# Fitting an antibody to the helical face of a plasmid stabilization protein

The surface this antibody covers is mostly helical, with a patch of aromatic and aliphatic side chains and several charged ones nearby. It belongs to a plasmid stabilization protein from Verrucomicrobiota, and the binder is an Fv, a pair of heavy and light variable domains.

Target sequence: MKPYVFHREADEEFLEALRYYARISPELGGRFYDEMEKLLGDVRKAPLRYRVIRQPVRRHLSEIFPYALFYVDRPEDVWVLAVAHFRRKPLYWTHRLG

Starting Fv: VH: QVQLVQSGAEVKKPGSSVKVSCKASGYLVRYSFLHWVRQAPGQGLEWMGWILPADGETQYNEKFKGRVTITADKSTSTAYMELSSLRSEDTAVYYCARLSYYNRYWGQGTTVTVSS VL: DIQMTQSPSSLSASVGDRVTITCKASQNINNVLAWYQQKPGKAPKSLISSASYLQSGVPSRFSGSGSGTDFTLTISSLQPEDFATYFCQQYFSDPLTFGQGTKVEIK

Predicted starting complex, target first:
């Protein structure tokens, strides 16, 4: 599988969501982790498979949580820019590109 | 390959503390809840608590709150469970476990014997 | 706290028998239940999550069913390696709790 790197703010978003669901129940905390591991695995196996939202950024949606991974396929790795709740403003992460 | 490798067996006296380690690999260790569960001889399994390794957030079973401390070292992917004020009834096998919704893996266990 | 009660506490069976173990939760846990196998001196091995989802590498002779408060683990044709103690566990709410176990012994 291709290596991955989380942007600092994406790491914080992932952890915030994990804590949120785990405080509701151990079931939901575990389900959210499994879903994000699955989404990241999907992207790492086939980085070019998912829709480009705004060059060079691609989006992979969860079907069971209101979250998506936003990422860039770089030569060396998959760069995860956001672990984004669907209610976030469109393109809120664009400043993370540099 | 998921691996949870625990520290070796310990013999302790009443009133002392024990610290068991669990080194994790083969998954997103930073973001995965790691649980501690114990089993006294001839008894069932008893959940002690969990930690989210990336930020150190924990949840404890009320039964052990005040005596159990679960920590993680982010740089070594290793979690620790420390149980203080040991009693003979704390004699048990202590397990770390990665318990997500679908993926449930256990360490090999660490035997802790509390005796005079 | 959610109490998990297994029955029977032990049973004797022969190779090839169909074995059924039940687990009852003190309150509704939807389908948020796991089954484990444990042999003497070994860590628990995960068999089933979500009441009926078979774990990777677990033989298809193992199956789980139920929802709400009543759950069943079935071994359709008992094999020599299946003689062990079996536990259910709810993970619907904290604290996580386990059944007291069911020991399956050779007849």
């Amino acid at each position: 599988m291709k290596p991955y790197v989380f942007h600092r703010e994406a790491d914080e978003e992932f952890l915030e969501a994990l804590r949120y669901y785990a405080r509701i129940s151990p079931e939901l905390g575990g389900r959210f982790y499994d879903e994000m591991e699955k989404l990241l695995g999907d992207v790492r196996k086939a980085p070019l498979r998912y829709r480009v939202i705004r060059q060079p950024v691609r989006r992979h949606l969860s079907e069971i949580f209101p979250y998506a991974l936003f990422y860039v396929d770089r030569p060396e790795d998959v760069w995860v820019l956001a672990v984004a709740h669907f209610r976030r403003k469109p393109l809120y992460w664009t400043h993370r590109l540099g | 390959q998921v691996q949870l490798v625990q520290s070796g067996a310990e013999v302790k006296k009443p009133g002392s503390s024990v610290k068991v380690s669990c080194k994790a690999s083969g998954y997103l260790v930073r973001y995965s809840f790691l649980h501690w569960v114990r089993q006294a001889p001839g008894q069932g399994l008893e959940w002690m608590g969990w930690i989210l390794p990336a930020d150190g957030e924990t949840q404890y079973n009320e039964k052990f709150k005040g005596r159990v401390t679960i920590t993680a070292d982010k740089s070594t992917s290793t979690a620790y469970m420390e149980l203080s004020s040991l009693r003979s009834e704390d004699t048990a096998v202590y397990y770390c476990a990665r318990l997500s919704y679908y993926n449930r893996y256990w360490g090999q266990g660490t035997t802790v014997t509390v005796s005079s | 706290d959610i109490q998990m009660t297994q029955s029977p506490s032990s049973l004797s069976a022969s190779v090839g028998d169909r074995v059924t173990i039940t687990c009852k939760a003190s309150q509704n846990i939807n389908n948020v239940l796991a089954w484990y196998q444990q042999k003497p001196g070994k860590a628990p091995k995960s068999l089933i999550s979500s009441a009926s989802y078979l774990q990777s590498g677990v033989p298809s002779r193992f199956s789980g069913s139920g929802s709400g408060t009543d759950f069943t683990l079935t071994i359709s044709s008992l094999q020599p390696e299946d003689f062990a103690t079996y536990f259910c566990q709810q993970y619907f709410s904290d604290p996580l709790t386990f059944g007291q176990g069911t020991k399956v012994e050779i007849k």

Every structure and effect on binding described here comes from computation, not experiment. Binder residues carry H: for the heavy chain or L: for the light, while target residues have no prefix. Numbering runs sequentially along each chain. Each design is compared with its parent, the best design so far, and its changes are kept only if it scores higher.

## H:R30Y

Q: What happens when H:R30Y replaces an arginine in CDR-H1 with tyrosine?

A: The change is predicted to weaken binding greatly. The arginine forms a salt bridge with D11, whereas the uncharged tyrosine finds no lasting partner. Losing that charge pair is the likely cost.

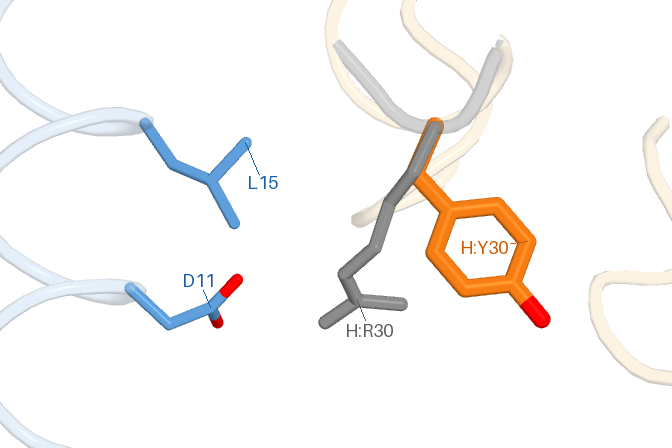
H:R30Y is shown with D11 and L15, with the old side chain gray, the new one orange and target residues blue. Throughout, dashed lines are the polar contacts of just the one model drawn; only those that persist from model to model count as bonds in the text.

## H:Y102V

Q: How does H:Y102V, which shrinks a CDR-H3 side chain, affect the design?

A: It scores level with the parent. This position hydrogen-bonds to D34 through its backbone, which valine can do too. Nearby contacts shift without net benefit.

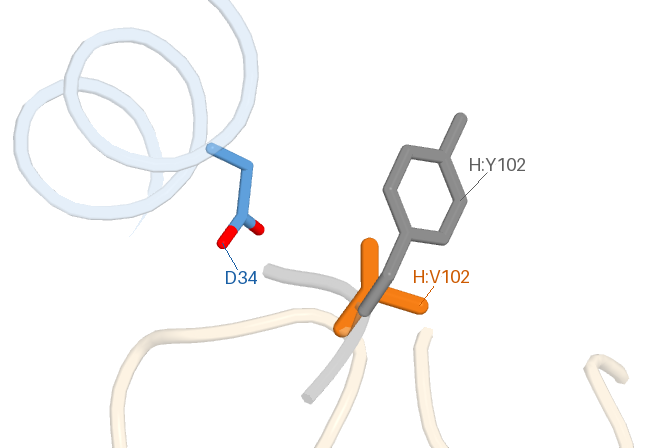
H:Y102V is shown with D34.

## H:R30Y and L:F92Y

Q: What comes of pairing H:R30Y with L:F92Y in CDR-L3?

A: The predicted effect is strongly negative. The D11 salt bridge disappears again, and either ring at L:92 only grazes the target around S25 and P26. The light-chain change offers no rescue.

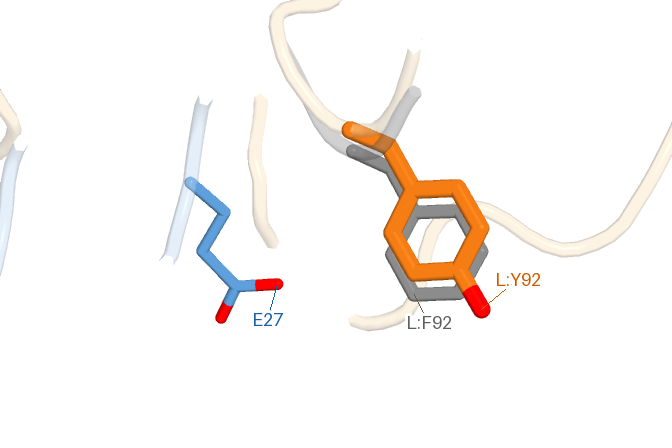
L:F92Y is shown with E27.

## H:L28Q and H:Y31W

Q: How does CDR-H1 respond to a polar glutamine from H:L28Q and a larger ring from H:Y31W?

A: The design scores far below the parent. H:L28 lies against Y4, Y33, E37 and L40, and glutamine trades all that for a hydrogen bond to Y4. Tryptophan keeps most of the contacts of H:Y31, including the D11 hydrogen bond, but touches Y4 in place of Y33. Lost leucine packing is a plausible cause, though the changes cannot be separated.

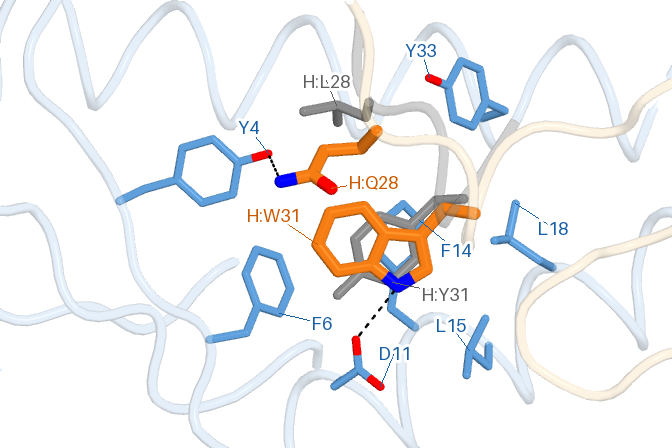
H:L28Q and H:Y31W appear with Y4, F6, D11, F14, L15, L18 and Y33.

## L:F92Y

Q: What does L:F92Y do alone?

A: Predicted binding is essentially unchanged. Both rings merely brush S25, P26 and E27, so the added hydroxyl seems to have little to work with.

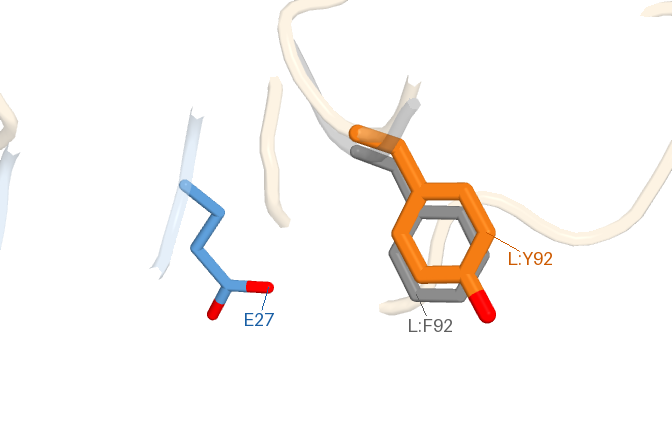
L:F92Y appears beside E27.

## H:R30Y and L:D94Y

Q: What if H:R30Y is combined with L:D94Y in CDR-L3?

A: The pair is predicted to strengthen binding, and this design becomes the parent. Aspartate at L:94 rests only on P26, while tyrosine covers S25 and P26 and hydrogen-bonds to the backbone of A22. H:Y30 still has no stable contact. Since H:R30Y alone is unfavorable, the gain points to L:D94Y, but both changes carry forward.

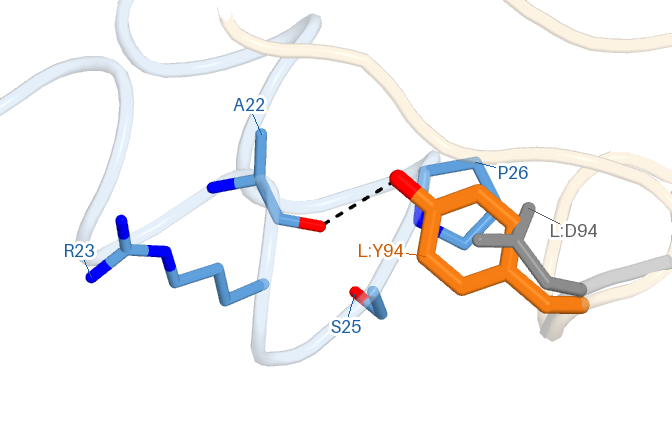
L:D94Y is shown with A22, R23, S25 and P26.

## L:Y94L

Q: What follows when L:Y94L swaps the new tyrosine for an aliphatic side chain?

A: The change is computed to be highly unfavorable. Leucine keeps the P26 contact but loses S25 and cannot hydrogen-bond to A22. Hydrophobicity alone appears insufficient here.

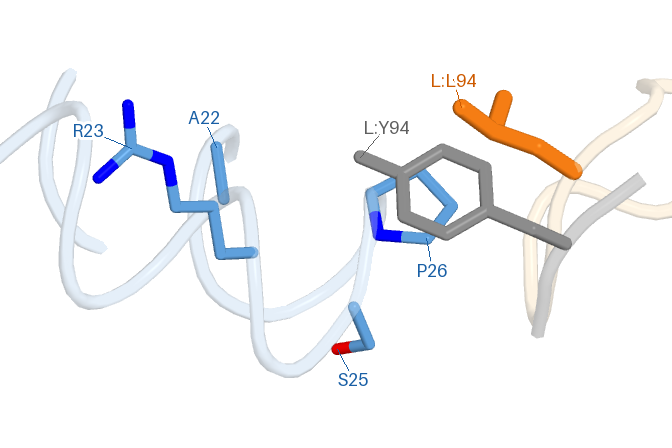
L:Y94L is shown with A22, R23, S25 and P26.

## H:F33Y and L:F92Y

Q: How do H:F33Y in CDR-H1 and L:F92Y, each adding a hydroxyl, fare together?

A: They are predicted to diminish binding sharply. The H:33 ring stays against L18 and A22 but leaves G29, and both H:W50 and L:Y94 lose their hold on A22. L:92 remains peripheral, suggesting that the hydroxyl at H:33 disturbs a close fit.

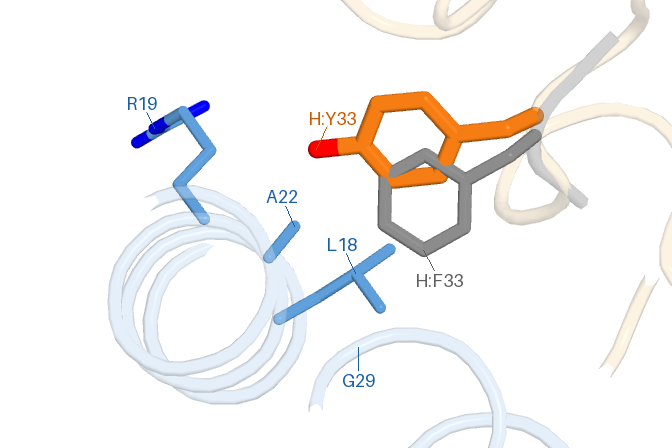
H:F33Y appears with L18, R19, A22 and G29.

## H:Y102I and L:Y94S

Q: What is the effect of replacing two tyrosines through H:Y102I and L:Y94S?

A: This design scores far below its parent. Isoleucine preserves the backbone bond to D34, but the short serine hardly reaches P26 and gives up S25 and A22. That makes L:Y94S the likelier cause, although it is not tested alone.

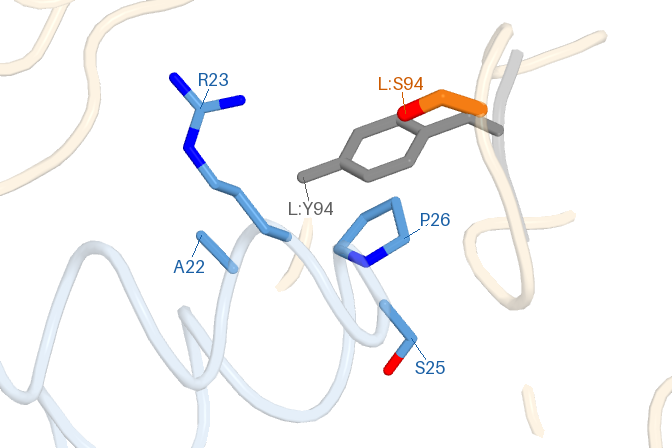
L:Y94S is shown with A22, R23, S25 and P26.

## L:F92Y on the current parent

Q: How does L:F92Y behave alone, now that L:Y94 is nearby?

A: The predicted effect is neutral, with the same glancing contact at S25, P26 and E27. This also implicates H:F33Y in the loss seen when the two are paired.

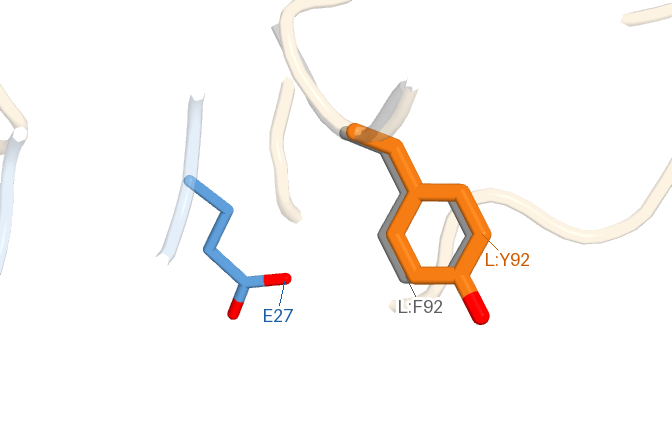
L:F92Y is drawn with E27.

## L:Y94H

Q: What does L:Y94H, which supplies a smaller polar ring, do?

A: It is predicted to weaken binding substantially. Histidine touches P26 but reproduces neither the S25 packing nor the A22 bond. It can donate a hydrogen bond, but probably lacks the reach of tyrosine's hydroxyl.

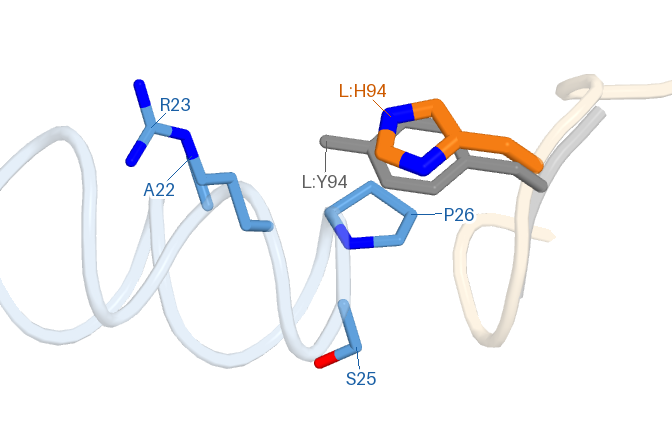
L:Y94H is shown with A22, R23, S25 and P26.

## H:S32W

Q: What happens when H:S32W puts a large ring at a small CDR-H1 position?

A: The predicted effect is negative and large. Serine touches only Y33, and tryptophan adds L18, G29 and G30. However, H:L28 loses Y4 and L40, and H:Y31 loses L18. The ring seems to win its contacts by displacing well-placed neighbors.

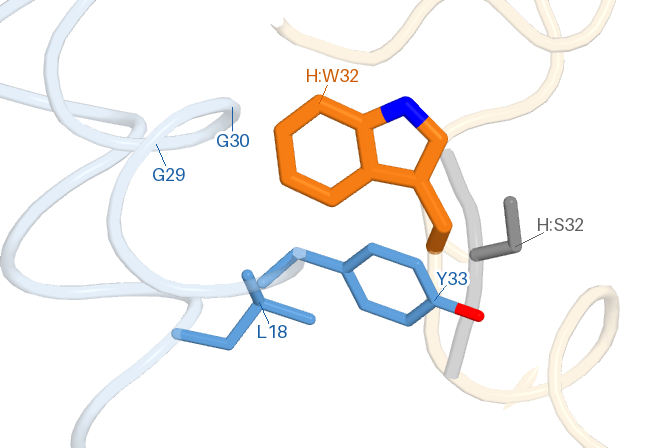
H:S32W appears with L18, G29, G30 and Y33.

## L:N31I

Q: How does L:N31I, a hydrophobic change in CDR-L1, compare with the parent?

A: It scores about the same. Neither side chain makes lasting contact with the target, so the interface probably senses little difference.

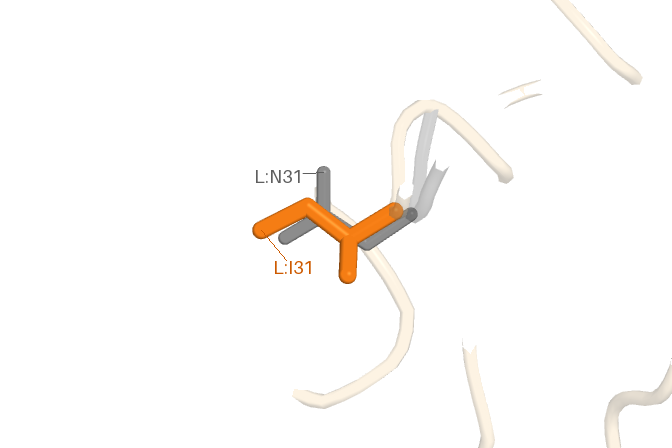
L:N31I is shown with no target residue close enough to draw.

## L:F92L

Q: What results from removing the aromatic ring with L:F92L?

A: Computed binding holds steady, and the parent stays. Leucine settles against E27, which phenylalanine only skims, but the closer contact brings no clear advantage.

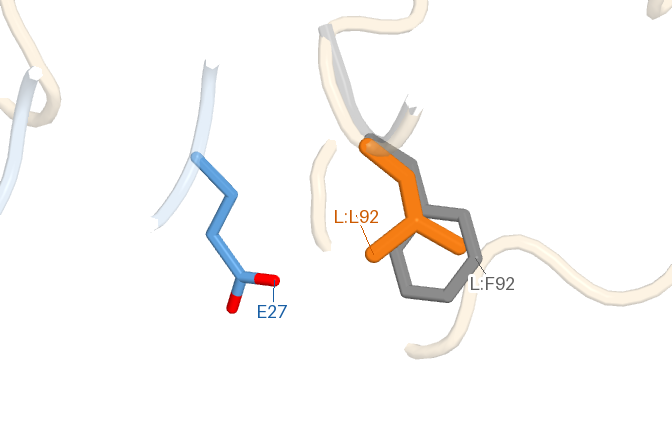
L:F92L is shown with E27.

## H:L28K and H:S32L

Q: What if CDR-H1 gains a charge through H:L28K and a leucine through H:S32L?

A: The combination is computed to be very unfavorable. Lysine abandons the packing against Y4, Y33, E37 and L40 and forms no stable salt bridge with E37. Leucine at H:32 simply touches Y33, as serine does. Lost packing, added bulk or both could be responsible.

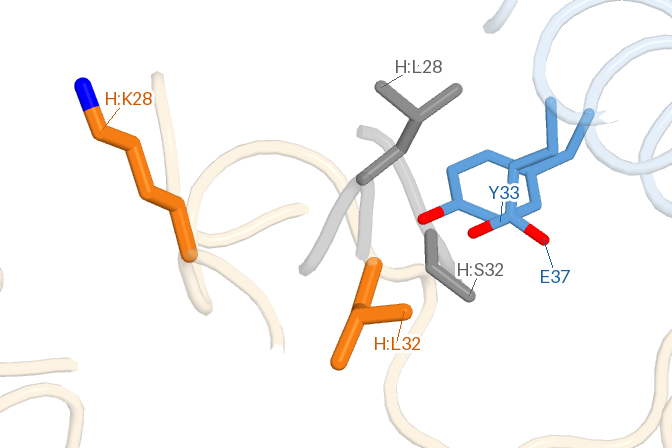
H:L28K and H:S32L appear with Y33 and E37, with the old binder laid onto the new pose.

## H:S100Y and H:Y102K

Q: How does CDR-H3 take H:S100Y together with H:Y102K?

A: The design scores below the parent. Tyrosine at H:100 exchanges serine's hydrogen bond to D34 for packing against P26 and G30, while lysine retains the backbone bond to D34. The salt bridge from H:R98 to E37 also goes. These polar losses may outweigh the new packing, but neither change is isolated.

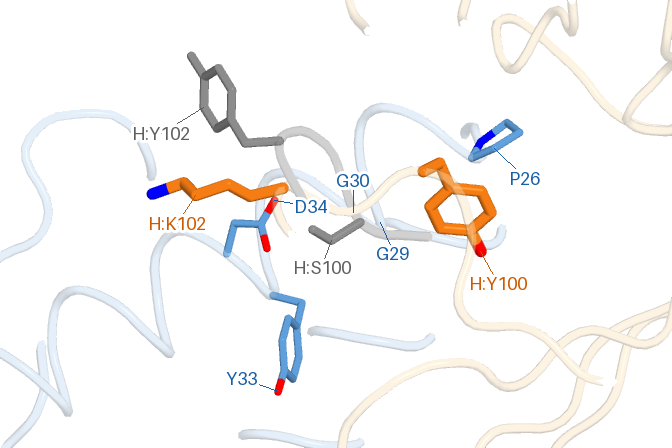
H:S100Y and H:Y102K appear with P26, G29, G30, Y33 and D34.

## H:P53F

Q: What happens when H:P53F replaces a proline in CDR-H2?

A: The change is predicted to boost binding and is kept. Neither residue has a steady target contact, so direct contacts do not explain the gain. Elsewhere, H:L28 regains its backbone bond to Y33 and H:N103 its bond to D34, while H:R98 loses a bond to Y33. Replacing proline may let the loops settle differently.

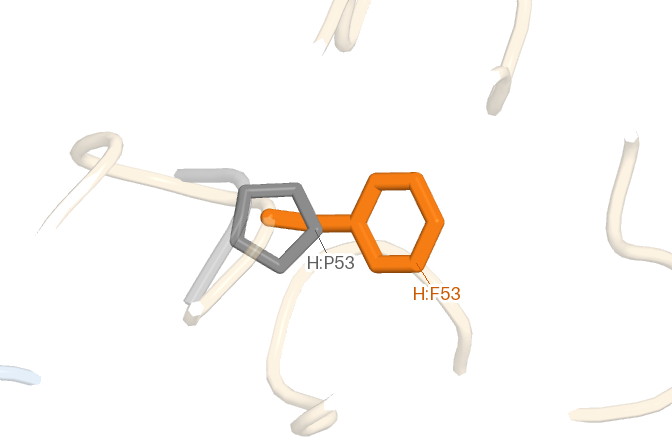
H:P53F is shown with no target residue close enough to draw.

## The resulting Fv

The best design carries H:R30Y, H:P53F and L:D94Y. It scores far above the start, and its interface is modelled with confidence.

Final Fv: VH: QVQLVQSGAEVKKPGSSVKVSCKASGYLVYYSFLHWVRQAPGQGLEWMGWILFADGETQYNEKFKGRVTITADKSTSTAYMELSSLRSEDTAVYYCARLSYYNRYWGQGTTVTVSS VL: DIQMTQSPSSLSASVGDRVTITCKASQNINNVLAWYQQKPGKAPKSLISSASYLQSGVPSRFSGSGSGTDFTLTISSLQPEDFATYFCQQYFSYPLTFGQGTKVEIK

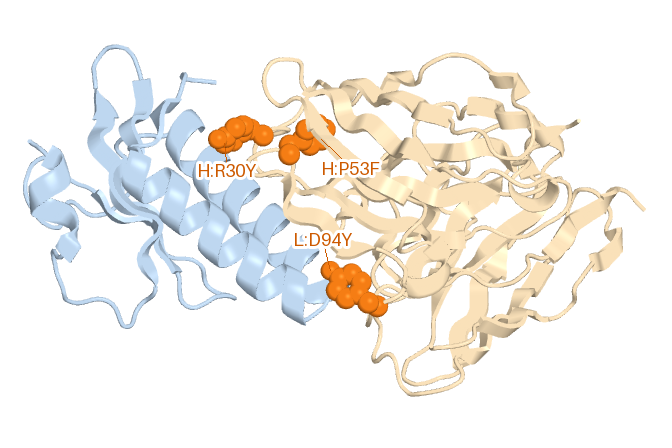
The whole complex shows the target in pale blue and the binder in pale orange, with side chains that differ from the start as orange spheres.

## What this target wants from a binder

The predictions favor hydrophobic and aromatic side chains on the patch around F14, L18 and Y33. H:L28 and H:Y31 cover much of it, with H:Y31 also hydrogen-bonding to D11. Beside them, a small H:S32 and a hydroxyl-free H:F33 are preferred. At L:94, tyrosine is the only residue tried that both packs against S25 and P26 and bonds to the A22 backbone.

The favored design also gives the target's charges partners. H:D55 and H:E57 meet R19, H:E57 reaches R23, and H:R98 pairs with E37. D34 takes hydrogen bonds from H:S100, H:N103 and the backbone between them. Phenylalanine is favored at H:53, apparently indirectly. At H:30, arginine scores far above tyrosine in the direct comparison, so the retained tyrosine is probably a passenger.

The predictions argue against designs that put polar or charged residues at H:28, crowd H:32 or shorten L:94. The single changes tried at L:31, L:92 and H:102 make little computed difference.